# Substitutions in a nanobody against a glutaredoxin

The target is a glutaredoxin from a Eubacteriaceae bacterium, a member of a family of small thiol redox proteins.

Target sequence: MKKVTIYSADACPWCVRAKRLMDANDIKYDEIKLEFDSKEFDELVERTKMQTVPQIFFGDELIGGFPELQAIVDQGKFEEMIK

Starting nanobody (VHH) sequence: DVQLVESGGGLVQAGGSLRLSCAASGFDFSSYDMYWGRQAPGKGREWVSGISPSDDESAYASSVKGRFTISRDNAKNTLYLQMNNLKPEDTALYYCVKEKYNTYGMMFLSGRGYYWGQGTQVTVSS

A model of the two together, with the target as the first chain:
Amino acid sequence: MKKVTIYSADACPWCVRAKRLMDANDIKYDEIKLEFDSKEFDELVERTKMQTVPQIFFGDELIGGFPELQAIVDQGKFEEMIK
Amino acid sequence: DVQLVESGGGLVQAGGSLRLSCAASGFDFSSYDMYWGRQAPGKGREWVSGISPSDDESAYASSVKGRFTISRDNAKNTLYLQMNNLKPEDTALYYCVKEKYNTYGMMFLSGRGYYWGQGTQVTVSS
């Protein structure tokens, strides 16, 4: 089973929604909180070319942000995608 | 011509409360995530709180969670921050902050993606 990771930040409503969605669906995840304009965020952007949070990974695969996660859950594809 | 005009700051004793307001104009207020940020003397800017367009989701920095409440009134194009149990470390210039572009469910972590107001000073004395 692939590990779910969410990169998030303080004061981010969409990060809260993503975590709530995962909690409601019994999806376990690790959270990595990023600081505004941090080196850690710059390194993540270099990997993903996304300048926003949340950034959600299944294993090493970037799924995207909240809209992409919501779509996967709505389509019932989460279990398939983490195998 | 985005305008963000903060008010409600002032001098308050530790343990006290203040309510900040931000009058917004020049854009469709109800379509955007809105934020409060702050900058203490000699420190970098810090995110304080954010709220979704429909006010159905709010988020807070850990340092203010449980003490501050963000809210919005989309009919009045106004953003609010209720600050309770204020501490000397809350002393800062507080800014109303708007995303430059609608991100549709995301938050930029770069200052270049935001309009910041002029700020309102909050000073918390012990």
């Amino acid at each position: 089973m692939k590990k779910v990771t969410i990169y998030s930040a303080d004061a981010c409503p969409w990060c809260v929604r993503a975590k709530r969605l995962m909690d409601a669906n019994d999806i376990k995840y690790d959270e990595i909180k990023l600081e505004f304009d941090s080196k850690e965020f710059d390194e993540l952007v270099e990997r993903t070319k996304m300048q926003t949070v949340p950034q959600i990974f299944f294993g090493d695969e970037l799924i995207g942000g909240f809209p992409e996660l919501q779509a996967i859950v709505d389509q019932g594809k989460f279990e398939e995608m983490i195998k | 011509d985005v305008q963000l005009v903060e008010s409600g700051g002032g001098l308050v004793q530790a343990g006290g409360s203040l309510r900040l307001s931000c009058a917004a104009s020049g854009f469709d207020f109800s379509s955007y995530d809105m934020y409060w940020g702050r900058q203490a003397p000699g420190k970098g800017r810090e995110w304080v709180s954010g709220i979704s367009p429909s006010d159905d989701e709010s988020a807070y920095a850990s340092s203010v969670k449980g003490r501050f409440t963000i809210s919005r009134d989309n009919a009045k194009n106004t953003l609010y921050l209720q600050m309770n149990n204020l501490k000397p470390e809350d002393t800062a210039l507080y800014y109303c902050v708007k995303e430059k572009y609608n991100t549709y469910g995301m938050m930029f972590l770069s200052g270049r993606g935001y309009y910041w107001g002029q700020g309102t000073q909050v000073t918390v004395s012990s």

The site spanned the target's A9 to R17, a loop and helix stretch from L34 to D42, the Q51 to P54 loop, and P67. Residues are numbered sequentially along each chain, not by an antibody scheme.

All structures and effects on binding described here are a model's predictions, and none was measured. Each step was compared with the baseline, the best design up to that point. Substitutions are always in the nanobody, and the residues they touch belong to the target.

## Step 1: G105A/S110T/G111E

These CDR3 residues made only light contact, G105 near the target's W14 and P67, and S110 and G111 near F36 and D37. The ranking stayed about level, so the starting design remained the baseline. A105 packed against T52 and T110 hydrogen-bonded to D37, while E111 found no steady partner. Binder M107 lost its packing on A11 and C12, which may have offset the gains.

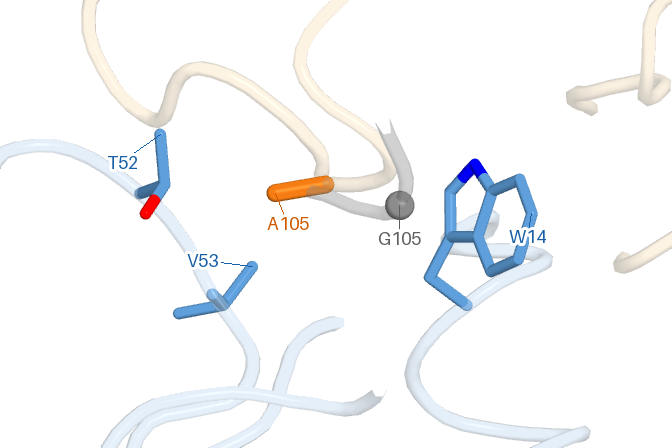
G105A beside target W14, T52 and V53, with the old side chain gray, the new one orange and target residues blue. Throughout, dashed lines are the polar contacts of just the one model drawn; the text follows the consensus of the predictions, so the two can differ.

## Step 2: M106G

In CDR3, M106 rested against the target's T52. The modelled interface improved greatly, and this became the baseline. G106 only brushed W14, T52 and V53, and binder L109 lost a backbone hydrogen bond to Q51. Since the contacts do not explain the gain, one can only infer that methionine fitted awkwardly or that glycine let the loop settle better.

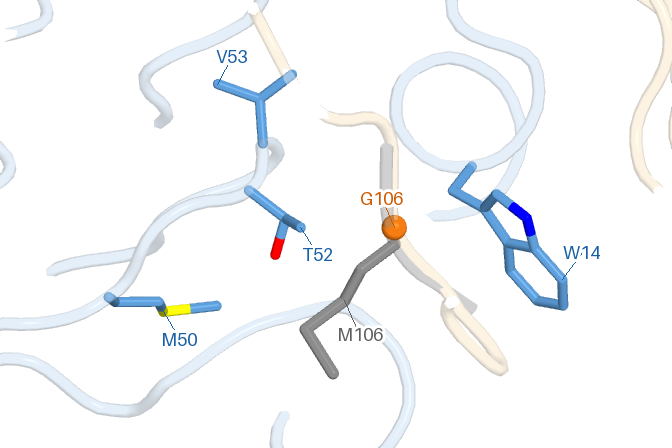
M106G with target W14, M50, T52 and V53.

## Step 3: P53K/S58T/G111S

In CDR2, P53 had no steady contact and S58 grazed V16, while the G111 backbone now hydrogen-bonded to D37. The design ranked higher, and all three substitutions were carried forward. S111 kept the backbone bond, added a side-chain hydrogen bond to D37 and packed on F36. K53 and T58 added no contacts, although binder E57 gained a salt bridge to R17. A hydroxyl suits an aspartate, making serine a plausible contributor, but it was not tested alone.

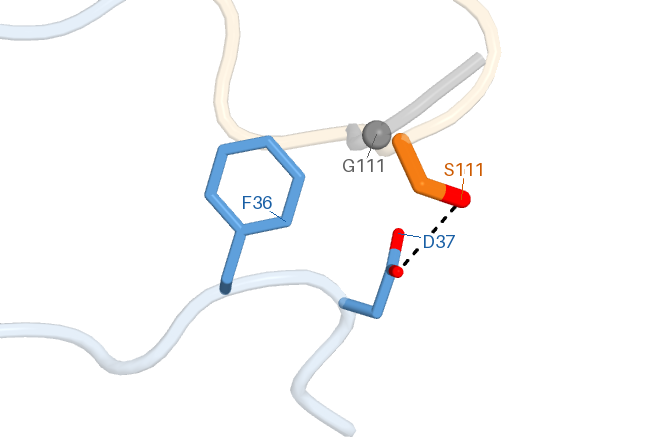
G111S with target F36 and D37.

## Step 4: T103L

T103 in CDR3 packed against the target's T52. With leucine the design ranked lower and was dropped. L103 scarcely reached T52, and new packing by binder Y104 on W14 and P67 did not compensate. The shorter, polar threonine probably fitted this spot better.

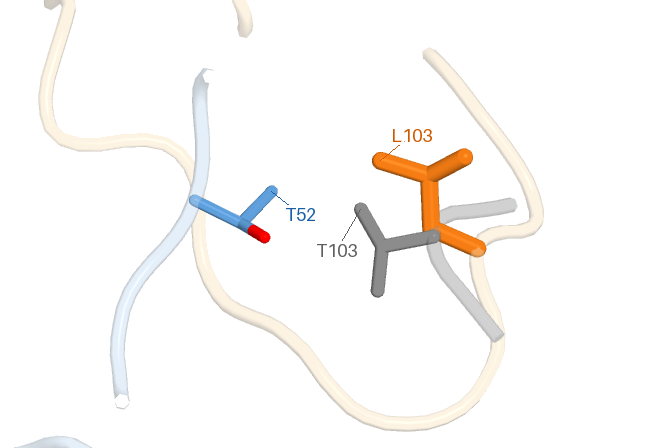
T103L with target T52.

## Step 5: Y35I

Y35, at the end of CDR1, lightly touched A11 and P13. The modelled interface deteriorated sharply, and the baseline stood. I35 had no steady target contact, and binder Y114 lost its packing on F36. Isoleucine branches close to the backbone and may have disturbed the way the nanobody supported its CDR3.

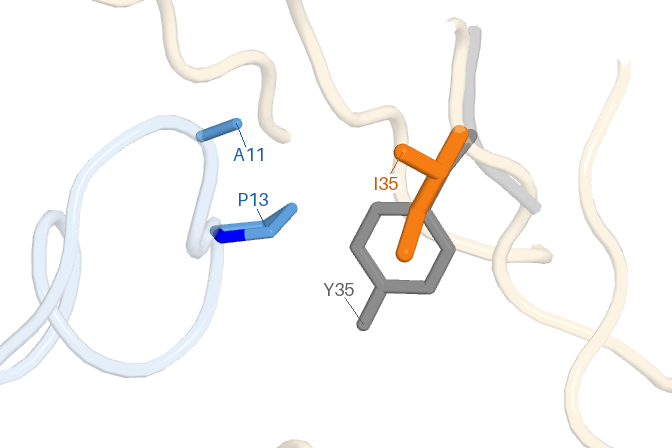
Y35I with target A11 and P13.

## Step 6: Y35R/E57R/Y104D

Y35 grazed A11 and P13, and Y104 grazed P67. In CDR2, E57 packed on P13 and R17 and formed salt bridges with R17 and R20. This variant ranked far lower and was discarded. R57 replaced those bridges with a positive charge beside R17, R35 and D104 made only faint contact, and binder Y114 again left F36. Repulsion is a likely cause, though the change at position 35 could also have mattered.

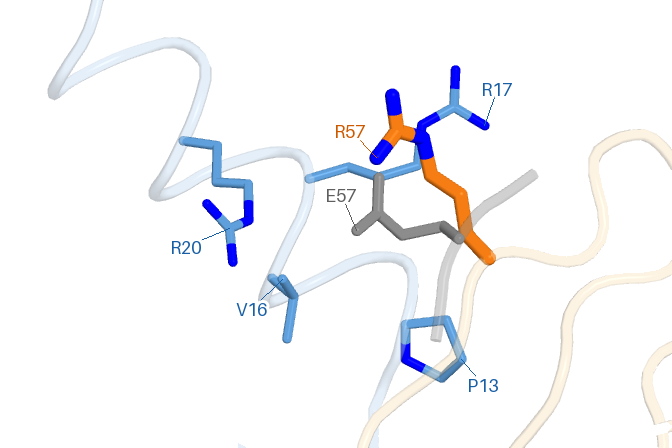
E57R with target P13, V16, R17 and R20.

## Step 7: Y35L/S52G/F108T

Y35 lay at the edge of A11 and P13, S52 in CDR2 packed on W14, and F108 in CDR3 lay against Q51 and T52. The ranking hardly moved, leaving the baseline in place. L35 brushed A11, G52 gave up the W14 packing, and T108 hydrogen-bonded to the Q51 backbone. Binder Y104 and W116 gained packing while E57 lost its R20 bridge. Position 35 could evidently do without a ring in this combination, suggesting that isoleucine's particular shape had been the trouble.

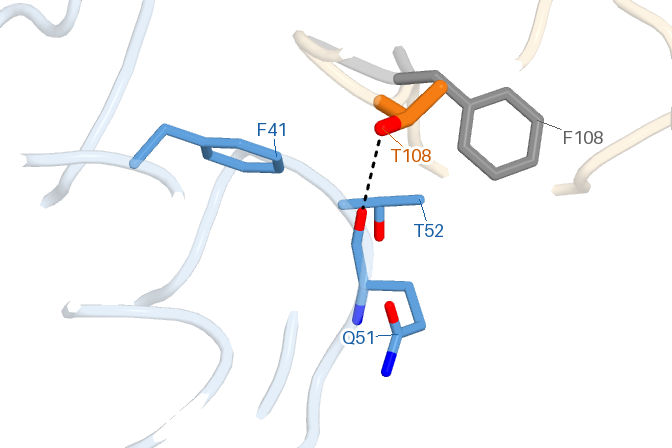
F108T with target F41, Q51 and T52.

## Step 8: Y35F/I51V/S110W

All three residues had marginal contacts: Y35 with A11 and P13, I51 in CDR2 with P13, and S110 with F36 and D37. The modelled interface was essentially unchanged in quality, and nothing was kept. F35 and V51 behaved like their predecessors. W110 packed on F41, V45 and Q51 and hydrogen-bonded to D42, so there was room for a large side chain, but filling it brought no net gain.

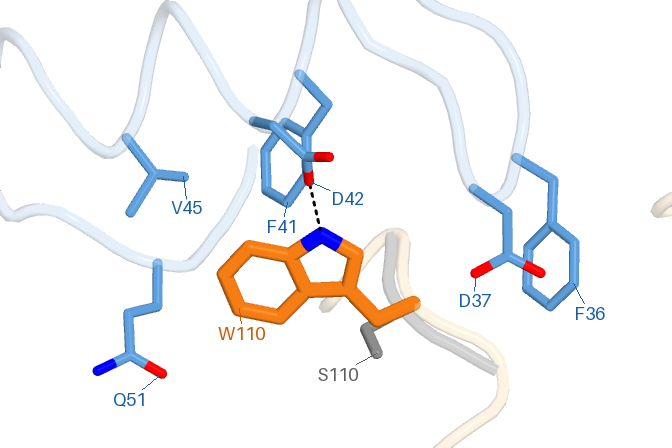
S110W with target F36, D37, F41, D42, V45 and Q51.

## Step 9: G50N/E57Y/S110F

G50 in CDR2 sat close to A11 and P13, E57 paired with R17 and R20, and S110 skimmed F36 and D37. The design ranked much lower and was set aside. N50 packed on P13 and F110 on F41, D42 and V45, but Y57 formed no salt bridges, and binder D33 lost its hydrogen bond to W14. Losing the acid, crowding position 50, or both could account for the drop.

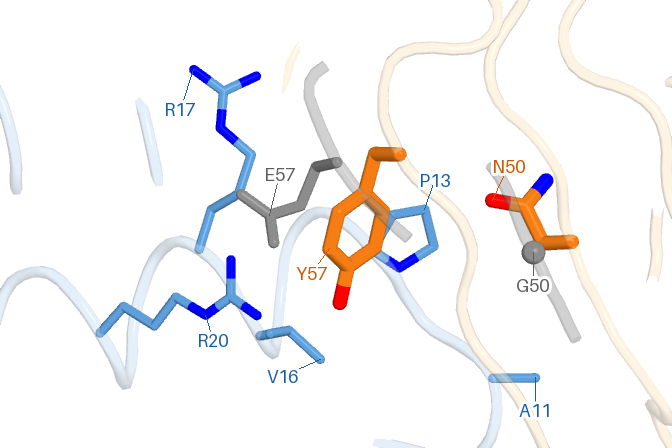
E57Y and G50N with target A11, P13, V16, R17 and R20.

## Step 10: D33N/G50Y/G105E

D33 in CDR1 hydrogen-bonded to W14, G50 grazed A11 and P13, and G105 lightly touched W14, P54, F66 and P67. A large deterioration of the modelled interface ruled this variant out. N33 lost the hydrogen bond, and E105 packed on P67 but brought its charge near the target's acidic E68. Y50 pressed on P13 and W14, perhaps pushing CDR2 away, since binder E57 and A59 both lost contacts. Any of the three could have been responsible.

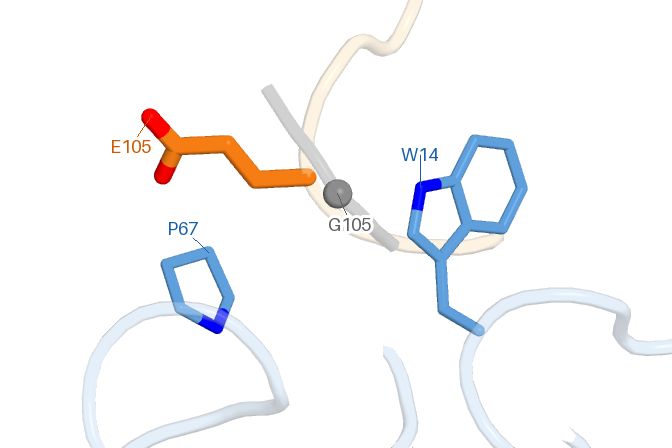
G105E with target W14 and P67.

## Step 11: S52H/F108L/S111R

S52 packed on W14, F108 on Q51 and T52, and S111 on F36 while hydrogen-bonding to D37. The result ranked alongside the baseline and did not replace it. H52 still met W14, L108 still met Q51, and R111 kept the backbone bond to D37 while forming a salt bridge with it. These were probably near-equivalent ways of holding the same surfaces.

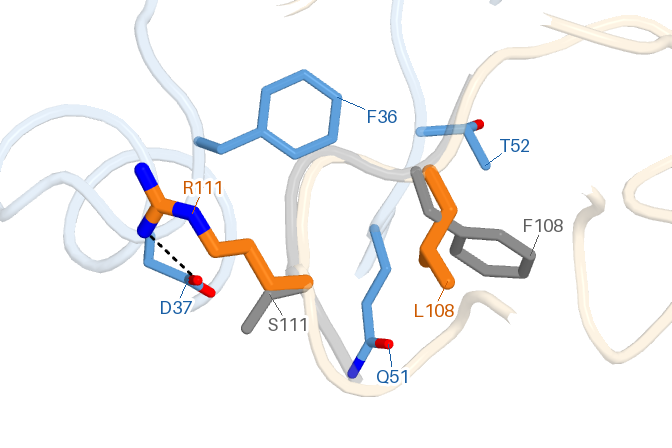
S111R and F108L with target F36, D37, Q51 and T52.

## Step 12: F108G

The ring of F108 lay on Q51 and T52. Removing it made little difference to the ranking, and the baseline was retained. G108 only brushed F36, Q51 and T52, and binder E57 lost its R17 bridge. The ring apparently contributed little, as might be expected against polar partners.

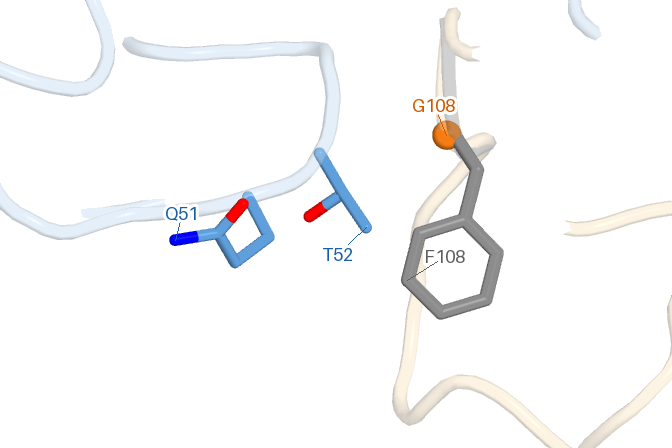
F108G with target Q51 and T52.

## Step 13: T58S/G106L/S110K

T58 grazed V16, G106 grazed W14, T52 and V53, and S110 grazed F36 and D37. The modelled interface deteriorated, so none of these was adopted. S58 acted much like threonine, and K110 packed on F41 and formed a salt bridge with D42. L106 packed on T52, and binder L109 regained its backbone bond to Q51. That recreated the arrangement seen with M106, making leucine the leading suspect, though it was not isolated.

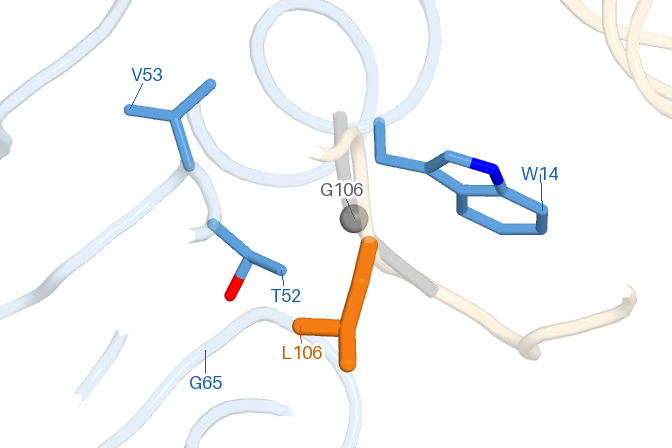
G106L with target W14, T52, V53 and G65.

## Step 14: G105S/G106R/F108P

Both glycines made slight contacts around W14, and F108 packed on Q51 and T52. The design ranked about equally, and the baseline held. S105 packed on W14 and P67, P108 on T52, and R106 on T52 and P67 with a salt bridge to E68. Size alone was therefore not prohibitive at position 106. The charge pairing, or a loop reshaped by the neighbouring substitutions, may have paid for the bulk.

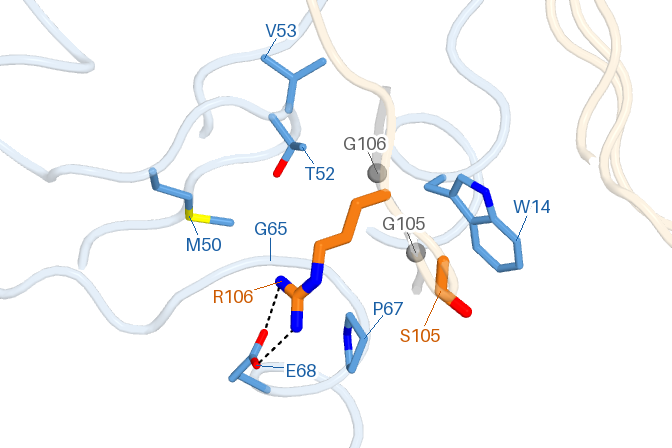
G106R and G105S with target W14, M50, T52, V53, G65, P67 and E68.

## Step 15: Y104F/G105T/S111N

Y104 and G105 lay loosely near P67, while S111 touched F36 and bonded to D37 through both backbone and side chain. No clear change in rank followed, and the variant was not kept. F104 brushed W14, T105 packed on W14 and P67, and N111 retained the F36 contact and backbone bond. The new packing may have balanced the lost side-chain bond and the loss of F36 packing by binder L109 and Y114.

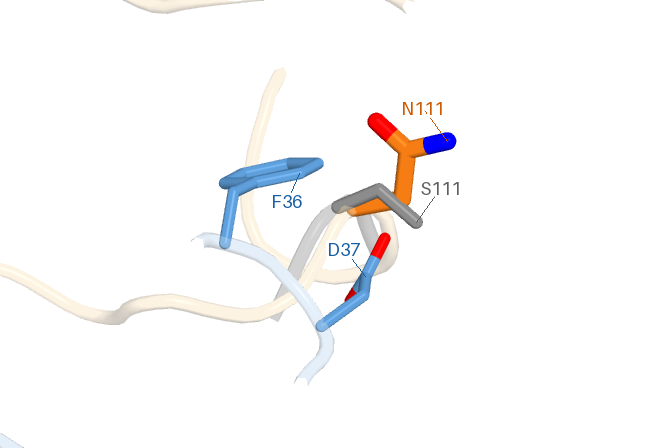
S111N with target F36 and D37.

## Step 16: D56S/N102I/S110K

D56 in CDR2 formed a salt bridge with R17, N102 in CDR3 had no steady contact, and S110 skimmed F36 and D37. The modelled interface improved, and the design became the baseline. Neither S56 nor I102 held the target, but K110 packed on D37 and F41 and formed a salt bridge with D42. Binder E57 kept R17, lost R20 and gained packing on W14. Lysine suits this acidic patch, but it also appeared in the lower-ranked step 13, so its benefit remains an inference.

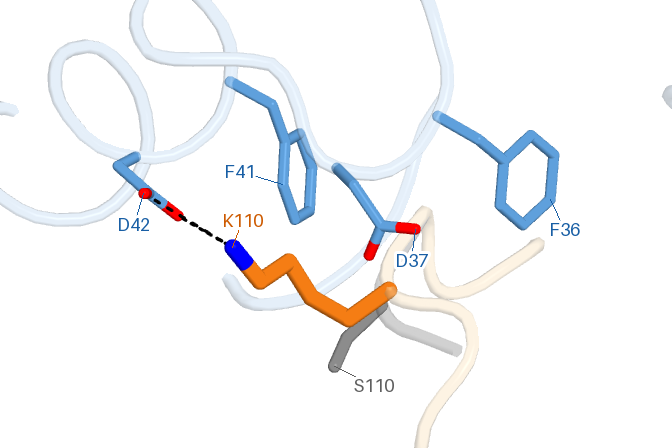
S110K with target F36, D37, F41 and D42.

## The resulting design and what the target favors

The best design combined P53K/D56S/S58T/N102I/M106G/S110K/G111S. It ranked far higher than the start, and its interface was predicted with confidence.

Final sequence: DVQLVESGGGLVQAGGSLRLSCAASGFDFSSYDMYWGRQAPGKGREWVSGISKSDSETAYASSVKGRFTISRDNAKNTLYLQMNNLKPEDTALYYCVKEKYITYGGMFLKSRGYYWGQGTQVTVSS

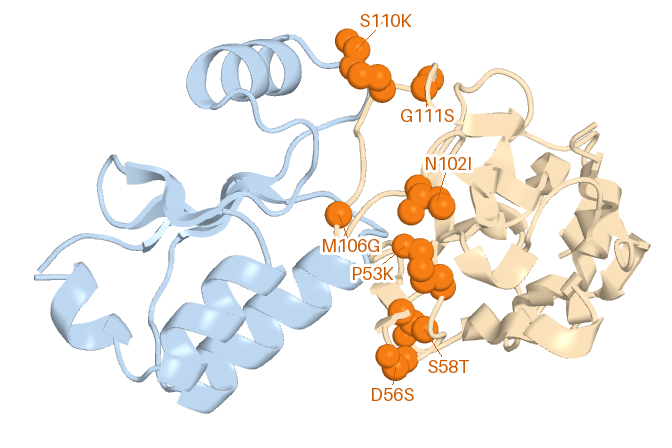
The final complex, with the target pale blue, the nanobody pale orange and side chains that differ from the start as orange spheres.

The predictions favor a hydrophobic CDR3 core anchored by backbone hydrogen bonds. Binder M107 bonded to V53 and packed on C12 and F36, while L109 bonded to D37 and packed among A9, L34, F36, F41 and V53. Binder W47 and Y114 also covered F36, and A59 lay against A11, C12, P13 and V16. None of these was substituted, so their importance is inferred from contacts.

Around that core, the predictions favor complementary polar groups: an acid at binder position 57 for R17, aspartate at 33 for W14, lysine at 110 for D42, and a hydrogen-bonding residue such as serine at 111 for D37. Glycine at 106 gave the clearest single gain, whereas position 108 tolerated very different residues.

They disfavor methionine and probably leucine at 106, leucine at 103 and isoleucine at 35. On evidence from combined substitutions, it also seems best to avoid enlarging G50, replacing E57, or placing like charges beside the target's R17 or E68.